Review of a helical minibinder against bacterial phosphoenolpyruvate--glycerone phosphotransferase

The starting design is a 94-residue minibinder that sits against a mostly helical surface of bacterial phosphoenolpyruvate--glycerone phosphotransferase. All structures and binding changes described here are computed predictions, not laboratory measurements.

Target sequence, which may be one domain of the enzyme: MGGFKNADGKPVLLRMVKEIQDNKAYLGEVDGLIGDGDHGMNMNKGFTVFETRFKDEDISFTDGLDELGMILLNEIGGSMGPIYGTIFMDMAEAGAELEEISLEDFGGMLTAGLDGLCGIVEAKVGDKTLVDTLSPAAKAVGDGAKAGEDFAGTLDKMKEAARAGRDSTKDMTAKYGRSSRLGERSRGVLDAGATSCCIILEAMADGIKEILNG

Starting design: SKELARAGRHQNGYTVRLISIIMLLALELKESGQPDPAIEQEIKDLLAKLKVAYAETEKVVEEFKAAGDSAGAARAEENLAQVERLVRELKASQ

Backbone model:
């Protein structure tokens, strides 16, 4: 059941930053097909502010998630600021007292972020939002913890679930946001929030696995 | 001291959740391009709750300062600033 030290988690957050920065143009392309095209630029802006403030400072995994959530709430426009801000801050609250983060603890943090989001929006799986990515990812981690699976192996399953959730949005009709006005024309295109959520979750998985290896 | 930090974090989380709900409702009004009295009333009700949360967060700042917890105080102060910014933005949109 091993875990990773909360105090050692900054490299995970910086991997998330790097992956969002590297995918700025891709997220803009996905968002631009049925939205404003701003998602990649907005995500890059917020994550880069976090990098600038903390790359040379000590910060734990959960304190870093909390700061990142505040930055996103303050710095990026549209719905993604409040949405990601709430997710990261609720994850941070759930793990704030932990010196070591087990698989079960990490699953609880993901579930807290999902539940916090669902407390401010009524989106569910099938509505073509980032919930389509986060929900199956959180479930995969919770199932692995319940089954007593190892952390690294469960994180591989989380990545698979996140990718399947992201890909499932391609066949959905948008029910929220600007793209909802397109109706059937929103089908055949990935949801930008589901896509960025997948990028973030994969970066988390890879970053945590690297700590567990080391 | 851990009990104070937990209570302060819960209060901060409540405040942030109110901010987020209000921001999303205000965005919905802006994107719809038309008045919606039900949403407008919900924002008004949430702003009343936010006023109470603001006062409670001011107490959290003072409690953290009294305990020598400068990080906790700074976090609570940032939440207060976020509330003030939200209120200014909502007034400017009227």
């Amino acid at each position: 059941m091993g875990g990773f030290k909360n105090a050692d988690g900054k490299p995970v957050l910086l991997r998330m930053v790097k992956e969002i920065q590297d995918n700025k143009a891709y997220l803009g392309e996905v968002d631009g097909l049925i939205g404003d095209g701003d998602h990649g630029m907005n995500m890059n802006k917020g994550f880069t502010v976090f990098e600038t403030r903390f790359k040379d400072e000590d910060i734990s995994f959960t304190d870093g998630l909390d700061e990142l959530g505040m930055i996103l709430l303050n710095e990026i426009g549209g719905s993604m600021g409040p949405i990601y801000g709430t997710i990261f801050m609720d994850m941070a609250e759930a793990g704030a007292e932990l010196e070591e983060i087990s698989l079960e603890d990490f699953g609880g943090m993901l579930t807290a972020g999902l539940d916090g989001l669902c407390g401010i929006v009524e989106a569910k799986v099938g509505d073509k939002t980032l919930v389509d990515t986060l929900s199956p990812a959180a479930k995969a981690v919770g199932d692995g913890a319940k089954a007593g699976e190892d952390f690294a192996g469960t994180l591989d399953k989380m990545k698979e679930a996140a990718r399947a959730g992201r890909d499932s949005t391609k066949d959905m009709t948008a029910k929220y946001g600007r793209s909802s006005r397109l109706g059937e024309r929103s089908r055949g295109v990935l949801d930008a929030g589901a896509t960025s959520c997948c990028i973030i979750l994969e970066a988390m998985a890879d970053g945590i696995k690297e700590i567990l290896n080391g | 001291s851990k009990e104070l930090a937990r209570a302060g974090r819960h209060q901060n989380g409540y405040t942030v959740r109110l901010i987020s709900i209000i921001m999303l409702l205000a965005l919905e009004l802006k994107e719809s391009g038309q008045p919606d009295p039900a949403i407008e009333q919900e924002i008004k009700d949430l702003l009343a709750k936010l006023k109470v949360a603001y006062a409670e967060t001011e107490k959290v700042v003072e409690e953290f300062k009294a305990a020598g917890d400068s990080a906790g105080a700074a976090r609570a102060e940032e939440n207060l600033a976020q509330v003030e910014r939200l209120v200014r933005e909502l007034k400017a949109s009227q």

Binder helix 1 supplies most of the interface. Its V16 rests on target M89, while its I21, M23, L24 and L27 cover a largely nonpolar patch formed by target L73, G78, S79, P82 and I120. Among them, binder S20 lies against target P82 and hydrogen bonds to target T86. Binder H10 and R17 make polar contacts with target E93 and D90, respectively.

On binder helix 3, R75 forms salt bridges with target D66 and E67, and E78 lies by target E67 and M70. Binder Q82 and R85 both hydrogen bond to target N74. Each variant is compared with the template, the best design so far, which at first is the starting design.

Variant 1. E to Q at position 31 is predicted to weaken binding. On helix 1, the glutamate only grazes target G177 and R181, whereas the glutamine makes a backbone hydrogen bond with R181. The mutation also removes a negative charge near target arginines, which may cost more than the new bond returns. The template keeps E31.

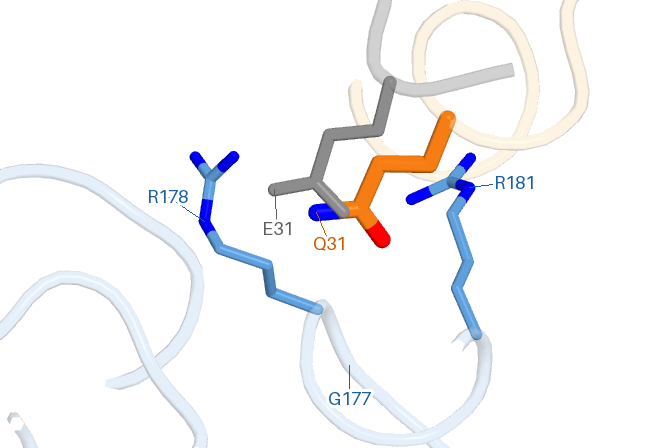
E to Q at position 31, with the old side chain in gray, the new one in orange, and target G177, R178 and R181 in blue. The close-ups each come from a single predicted structure, whose polar contacts are dashed; only those that persist from model to model count as bonds in the text.

Variant 2. S to L at position 20 is predicted to destabilize the complex severely. The serine fits against target P82 and hydrogen bonds to T86. Leucine is larger and has no hydroxyl, so crowding and a lost bond are plausible causes, but the variant has no reliable pose from which to read contacts.

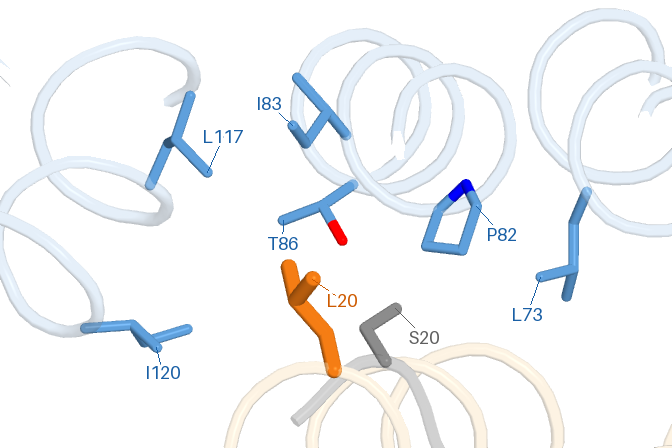
S to L at position 20, among target L73, P82, I83, T86, L117 and I120.

Variant 3. Q to S at position 82 is predicted to strengthen binding greatly. Both residues hydrogen bond from helix 3 to target N74, so the contacts alone do not explain the gain. One possibility is that the shorter serine makes the bond with less flexibility to give up. This variant becomes the template.

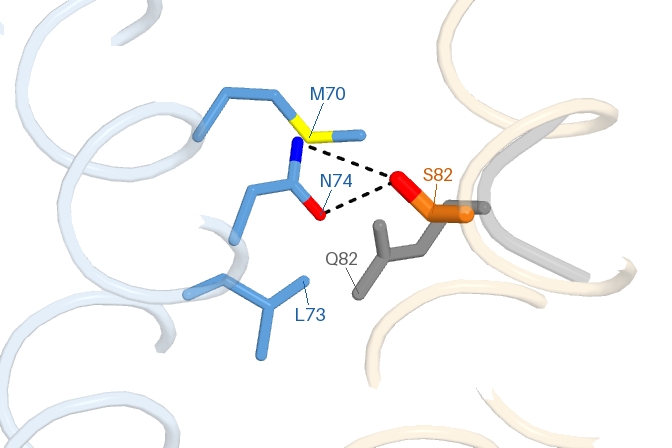
Q to S at position 82, with target M70, L73 and N74.

Variant 4. With I to V at position 21, predicted binding is about the same. Either side chain lies against target I120, suggesting that this helix 1 contact can spare a methyl group. The template retains isoleucine.

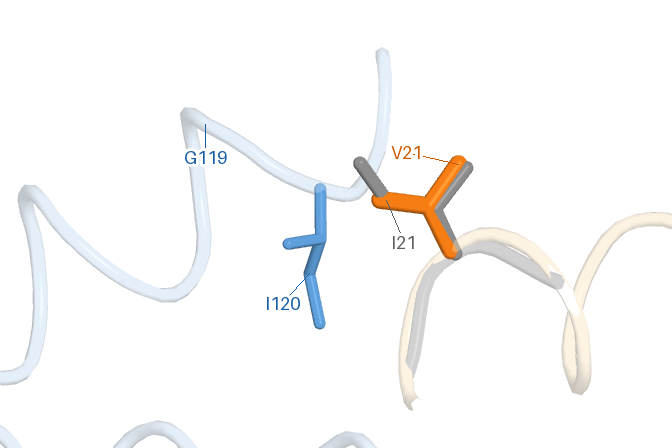
I to V at position 21, beside target G119 and I120.

Variant 5. S to Y at position 32 is predicted to weaken binding sharply. The serine, on helix 1, just brushes target R181, while the tyrosine finds no lasting partner and the binder shifts. Binder V16 gains a contact with target M70, but binder R9 loses target A96 and its salt bridge with E97, and binder M23 leaves target L73. The penalty probably reflects this wider rearrangement.

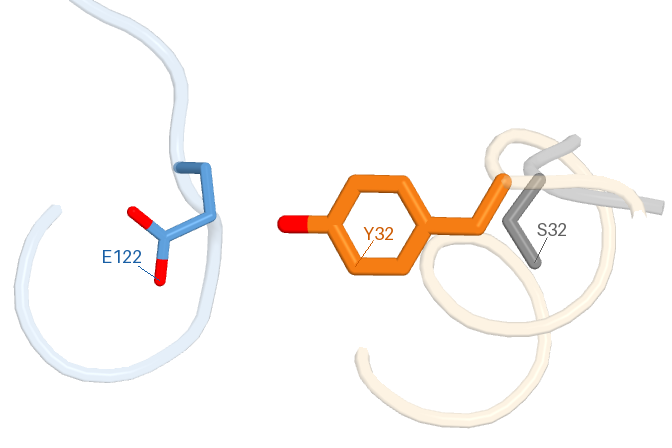
S to Y at position 32, with the old binder laid onto the new pose and target E122 drawn.

Variant 6. Mutating S to D at position 20 is predicted to destabilize the complex greatly. The template's serine contacts target P82 and T86, but with aspartate the binder cannot be placed with confidence. A likely reason is the cost of burying a larger, charged group in mostly nonpolar surroundings.

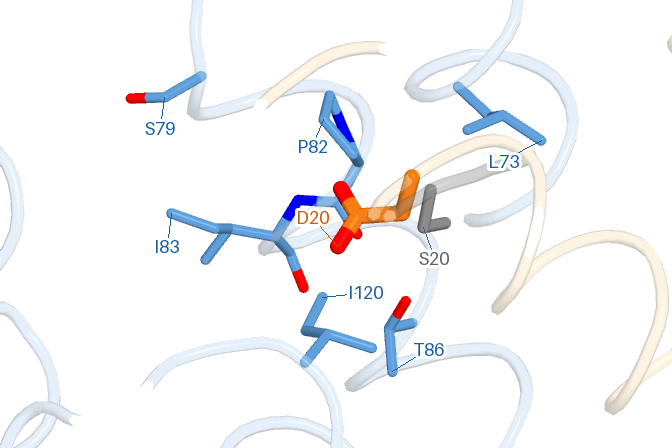
S to D at position 20, with the variant laid onto the template's pose near target L73, S79, P82, I83, T86 and I120.

Variant 7. E to A at position 63 is predicted to stabilize the complex. The position is on helix 2, and neither residue makes steady contact with the target. Elsewhere, binder R85 comes to rest against target N74. The effect seems indirect, perhaps through alanine's preference for helices or the removal of a negative charge. A63 joins S82 in the template.

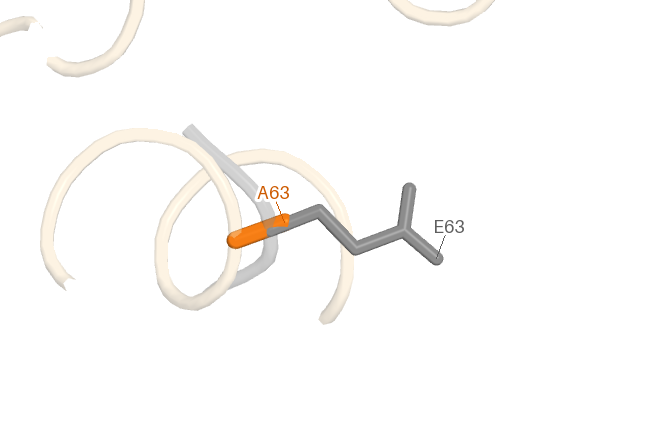
E to A at position 63, with no target residue close enough to draw.

Variant 8. For L to F at position 24, the prediction is much weaker binding. The leucine, on helix 1, nestles among target S79, P82 and I120. Phenylalanine keeps S79 but trades the other two for target V121, and binder R6 loses its contact with target E97. The rigid ring apparently fits poorly in a space that suits a branched aliphatic chain.

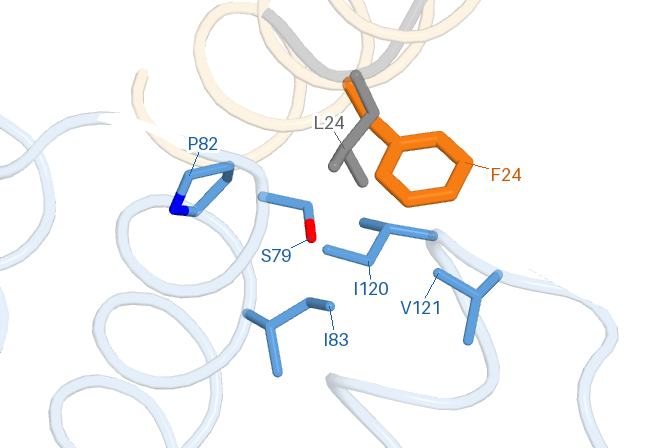
L to F at position 24, with target S79, P82, I83, I120 and V121.

Variant 9. N to V at position 79 is predicted to strengthen binding. On helix 3, the asparagine hardly reaches target M70, whereas valine packs against it, plausibly giving the nonpolar methionine a better partner than an amide. A salt bridge also forms between binder E31 and target R178. The template now carries A63, V79 and S82.

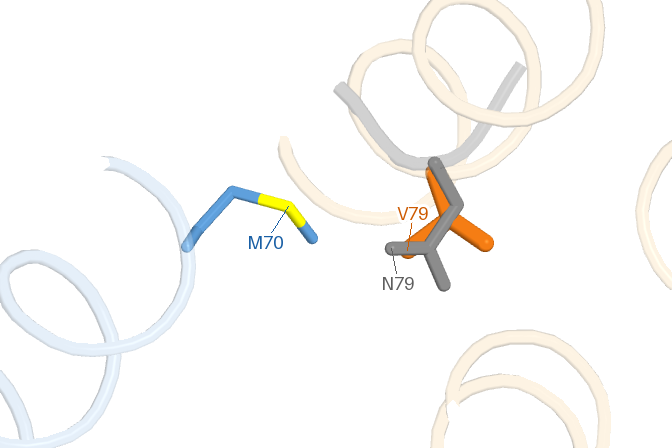
N to V at position 79, next to target M70.

Variant 10. S to Q at position 32 leaves predicted binding essentially unchanged. In this template the serine has no steady target contact, and glutamine only skims target R181, apparently too lightly to matter. Serine stays.

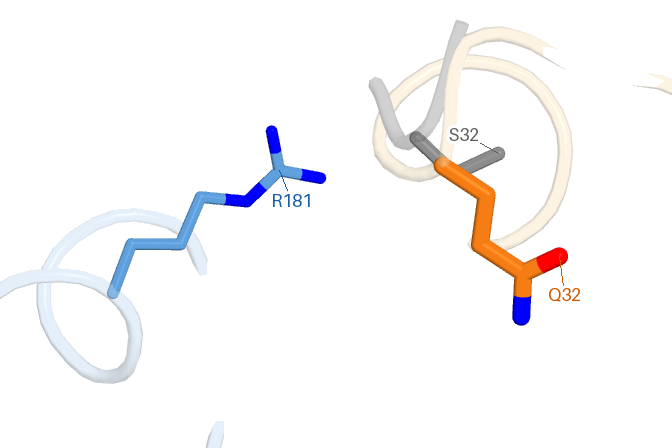
S to Q at position 32, near target R181.

Variant 11. E to H at position 78 is predicted neither to stabilize nor to destabilize the complex appreciably. The glutamate on helix 3 sits close to the like charge of target E67, while histidine lightly touches target E67 and M70. Either the repulsion costs little or histidine brings an offsetting cost. The template keeps E78.

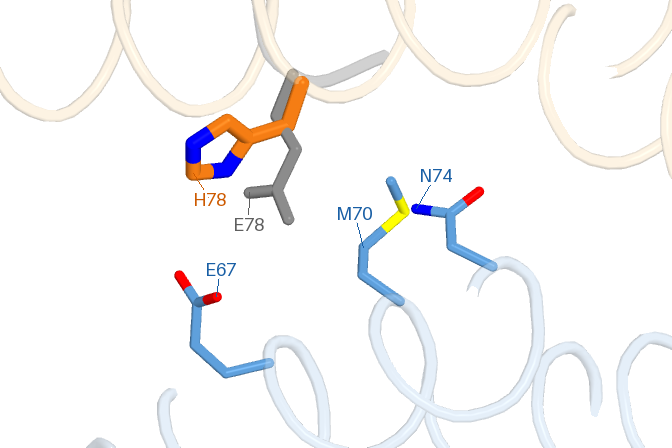
E to H at position 78, with target E67, M70 and N74.

Variant 12. S to W at position 20 is predicted to weaken binding by a wide margin. Tryptophan still touches target P82 and T86 and spreads onto L73, G85 and M89, but the hydrogen bond to T86 is gone. Touching more of the target need not mean fitting it better. Together with leucine and aspartate, this result suggests a tight site suited to a small, neutral hydrogen bonding group.

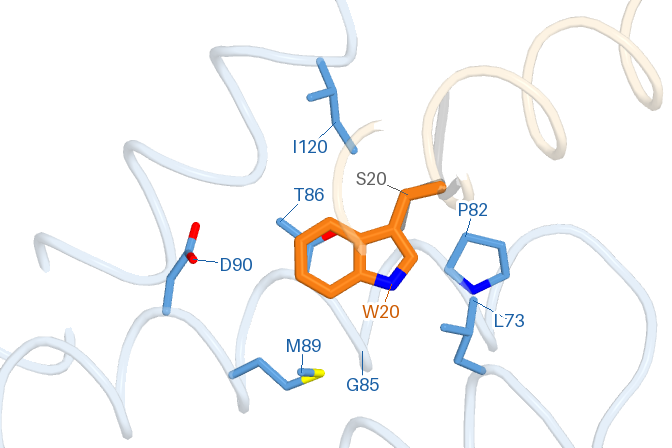
S to W at position 20, among target L73, P82, G85, T86, M89, D90 and I120.

Variant 13. After E to D at position 31, the predicted stability of the complex is about the same. The shorter aspartate keeps the backbone hydrogen bond with target R181 but loses the salt bridge with target R178. Since glutamine fares worse in the starting design, negative charge here may matter more than that particular bridge. Glutamate remains in the template.

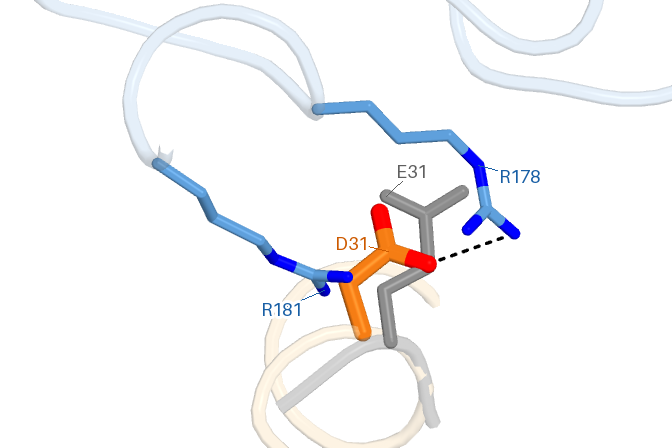
E to D at position 31, beside target R178 and R181.

Variant 14. H to K at position 10 has little effect on predicted binding. In this template the histidine on helix 1 makes only marginal contact with target E93, so there seems little to lose. Lysine forms no steady contact despite its complementary charge, and it is not carried forward.

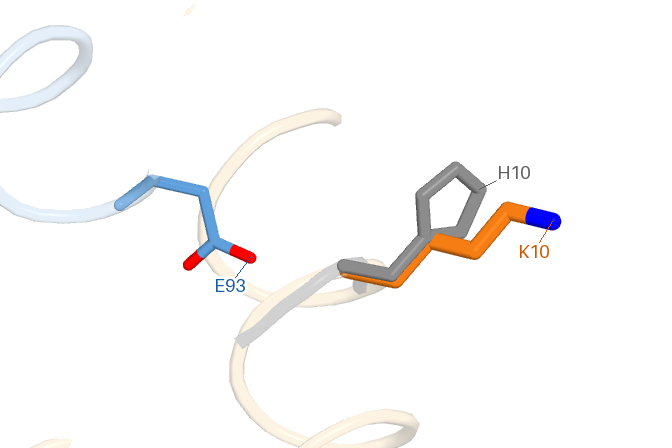
H to K at position 10, near target E93.

Variant 15. V to Q at position 79 is predicted to destabilize the complex. Glutamine still lies against target M70, and binder V16 gains target L73, but the salt bridge from binder E31 to target R178 disappears. Variant 13 loses that bridge without a clear penalty, so the likelier cause is the return of a polar amide beside the methionine.

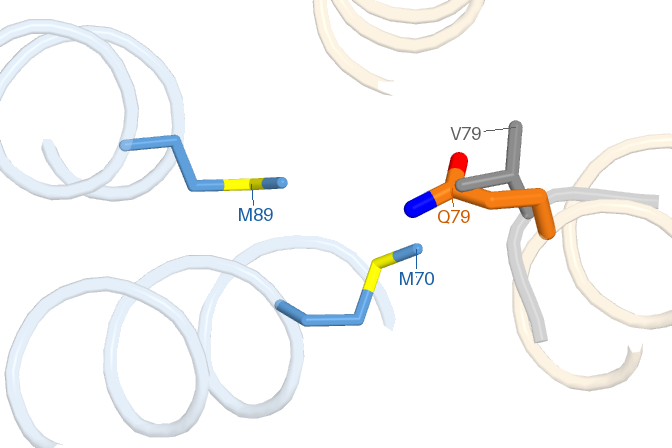
V to Q at position 79, with target M70 and M89.

Variant 16. Changing S to D at position 70 makes no clear difference to predicted binding. Neither residue at this helix 3 position steadily engages the target, which probably explains why the added charge is tolerated. The template is unchanged.

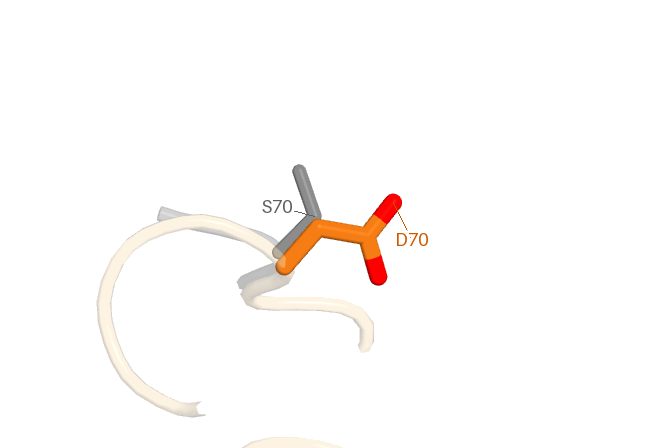
S to D at position 70, with no target residue near enough to show.

Variant 17. V to L at position 79 is predicted to leave the complex about as stable as before. Leucine preserves the packing against target M70, and binder S20 gains a contact with target I120. Both aliphatic residues serve here while both amides fare worse, suggesting that nonpolar character matters more than exact size. Valine is retained.

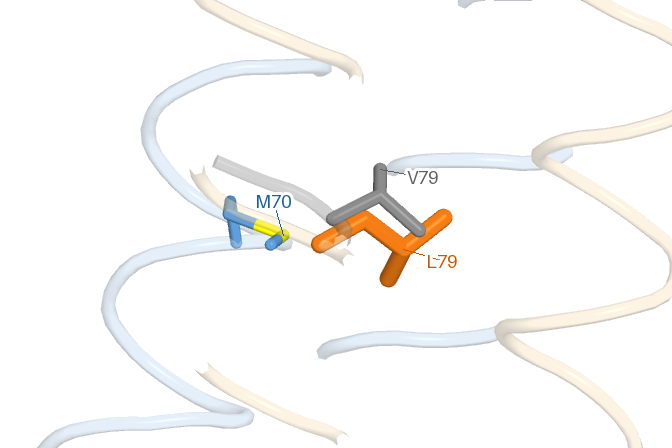
V to L at position 79, next to target M70.

The best design overall is variant 9, which combines Q to S at position 82, E to A at position 63 and N to V at position 79. It is predicted to bind far more strongly than the starting design, and its interface is modelled with confidence.

Final design: SKELARAGRHQNGYTVRLISIIMLLALELKESGQPDPAIEQEIKDLLAKLKVAYAETEKVVEAFKAAGDSAGAARAEEVLASVERLVRELKASQ

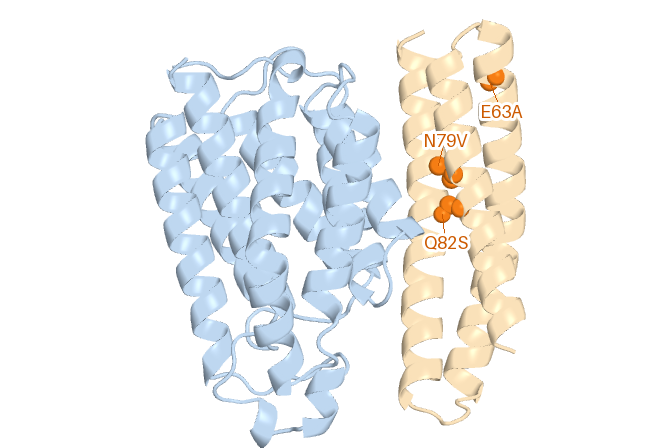
The whole final complex, with the target in pale blue, the binder in pale orange and the side chains that differ from the start as orange spheres.

The predictions favor a binder whose helix 1 lays nonpolar side chains (V16, I19, I21, M23, L24 and L27) across the target surface around L73, P82, M89 and I120. Within that patch they favor serine at binder position 20, bonded to target T86, and leucine at 24, while 21 accepts isoleucine or valine. Complementary charges flank the patch: binder R6 and R9 pair with target E97, though neither is varied here, and an acidic residue at binder position 31 faces target R178 and R181.

On helix 3, the predictions favor valine or leucine at position 79 against target M70, and serine over glutamine at 82 beside target N74. Away from the interface, they prefer alanine to glutamate at binder position 63. The binder changes they argue against are a larger or charged residue at 20, an aromatic ring at 24 or 32, loss of the negative charge at 31, and a polar amide at 79.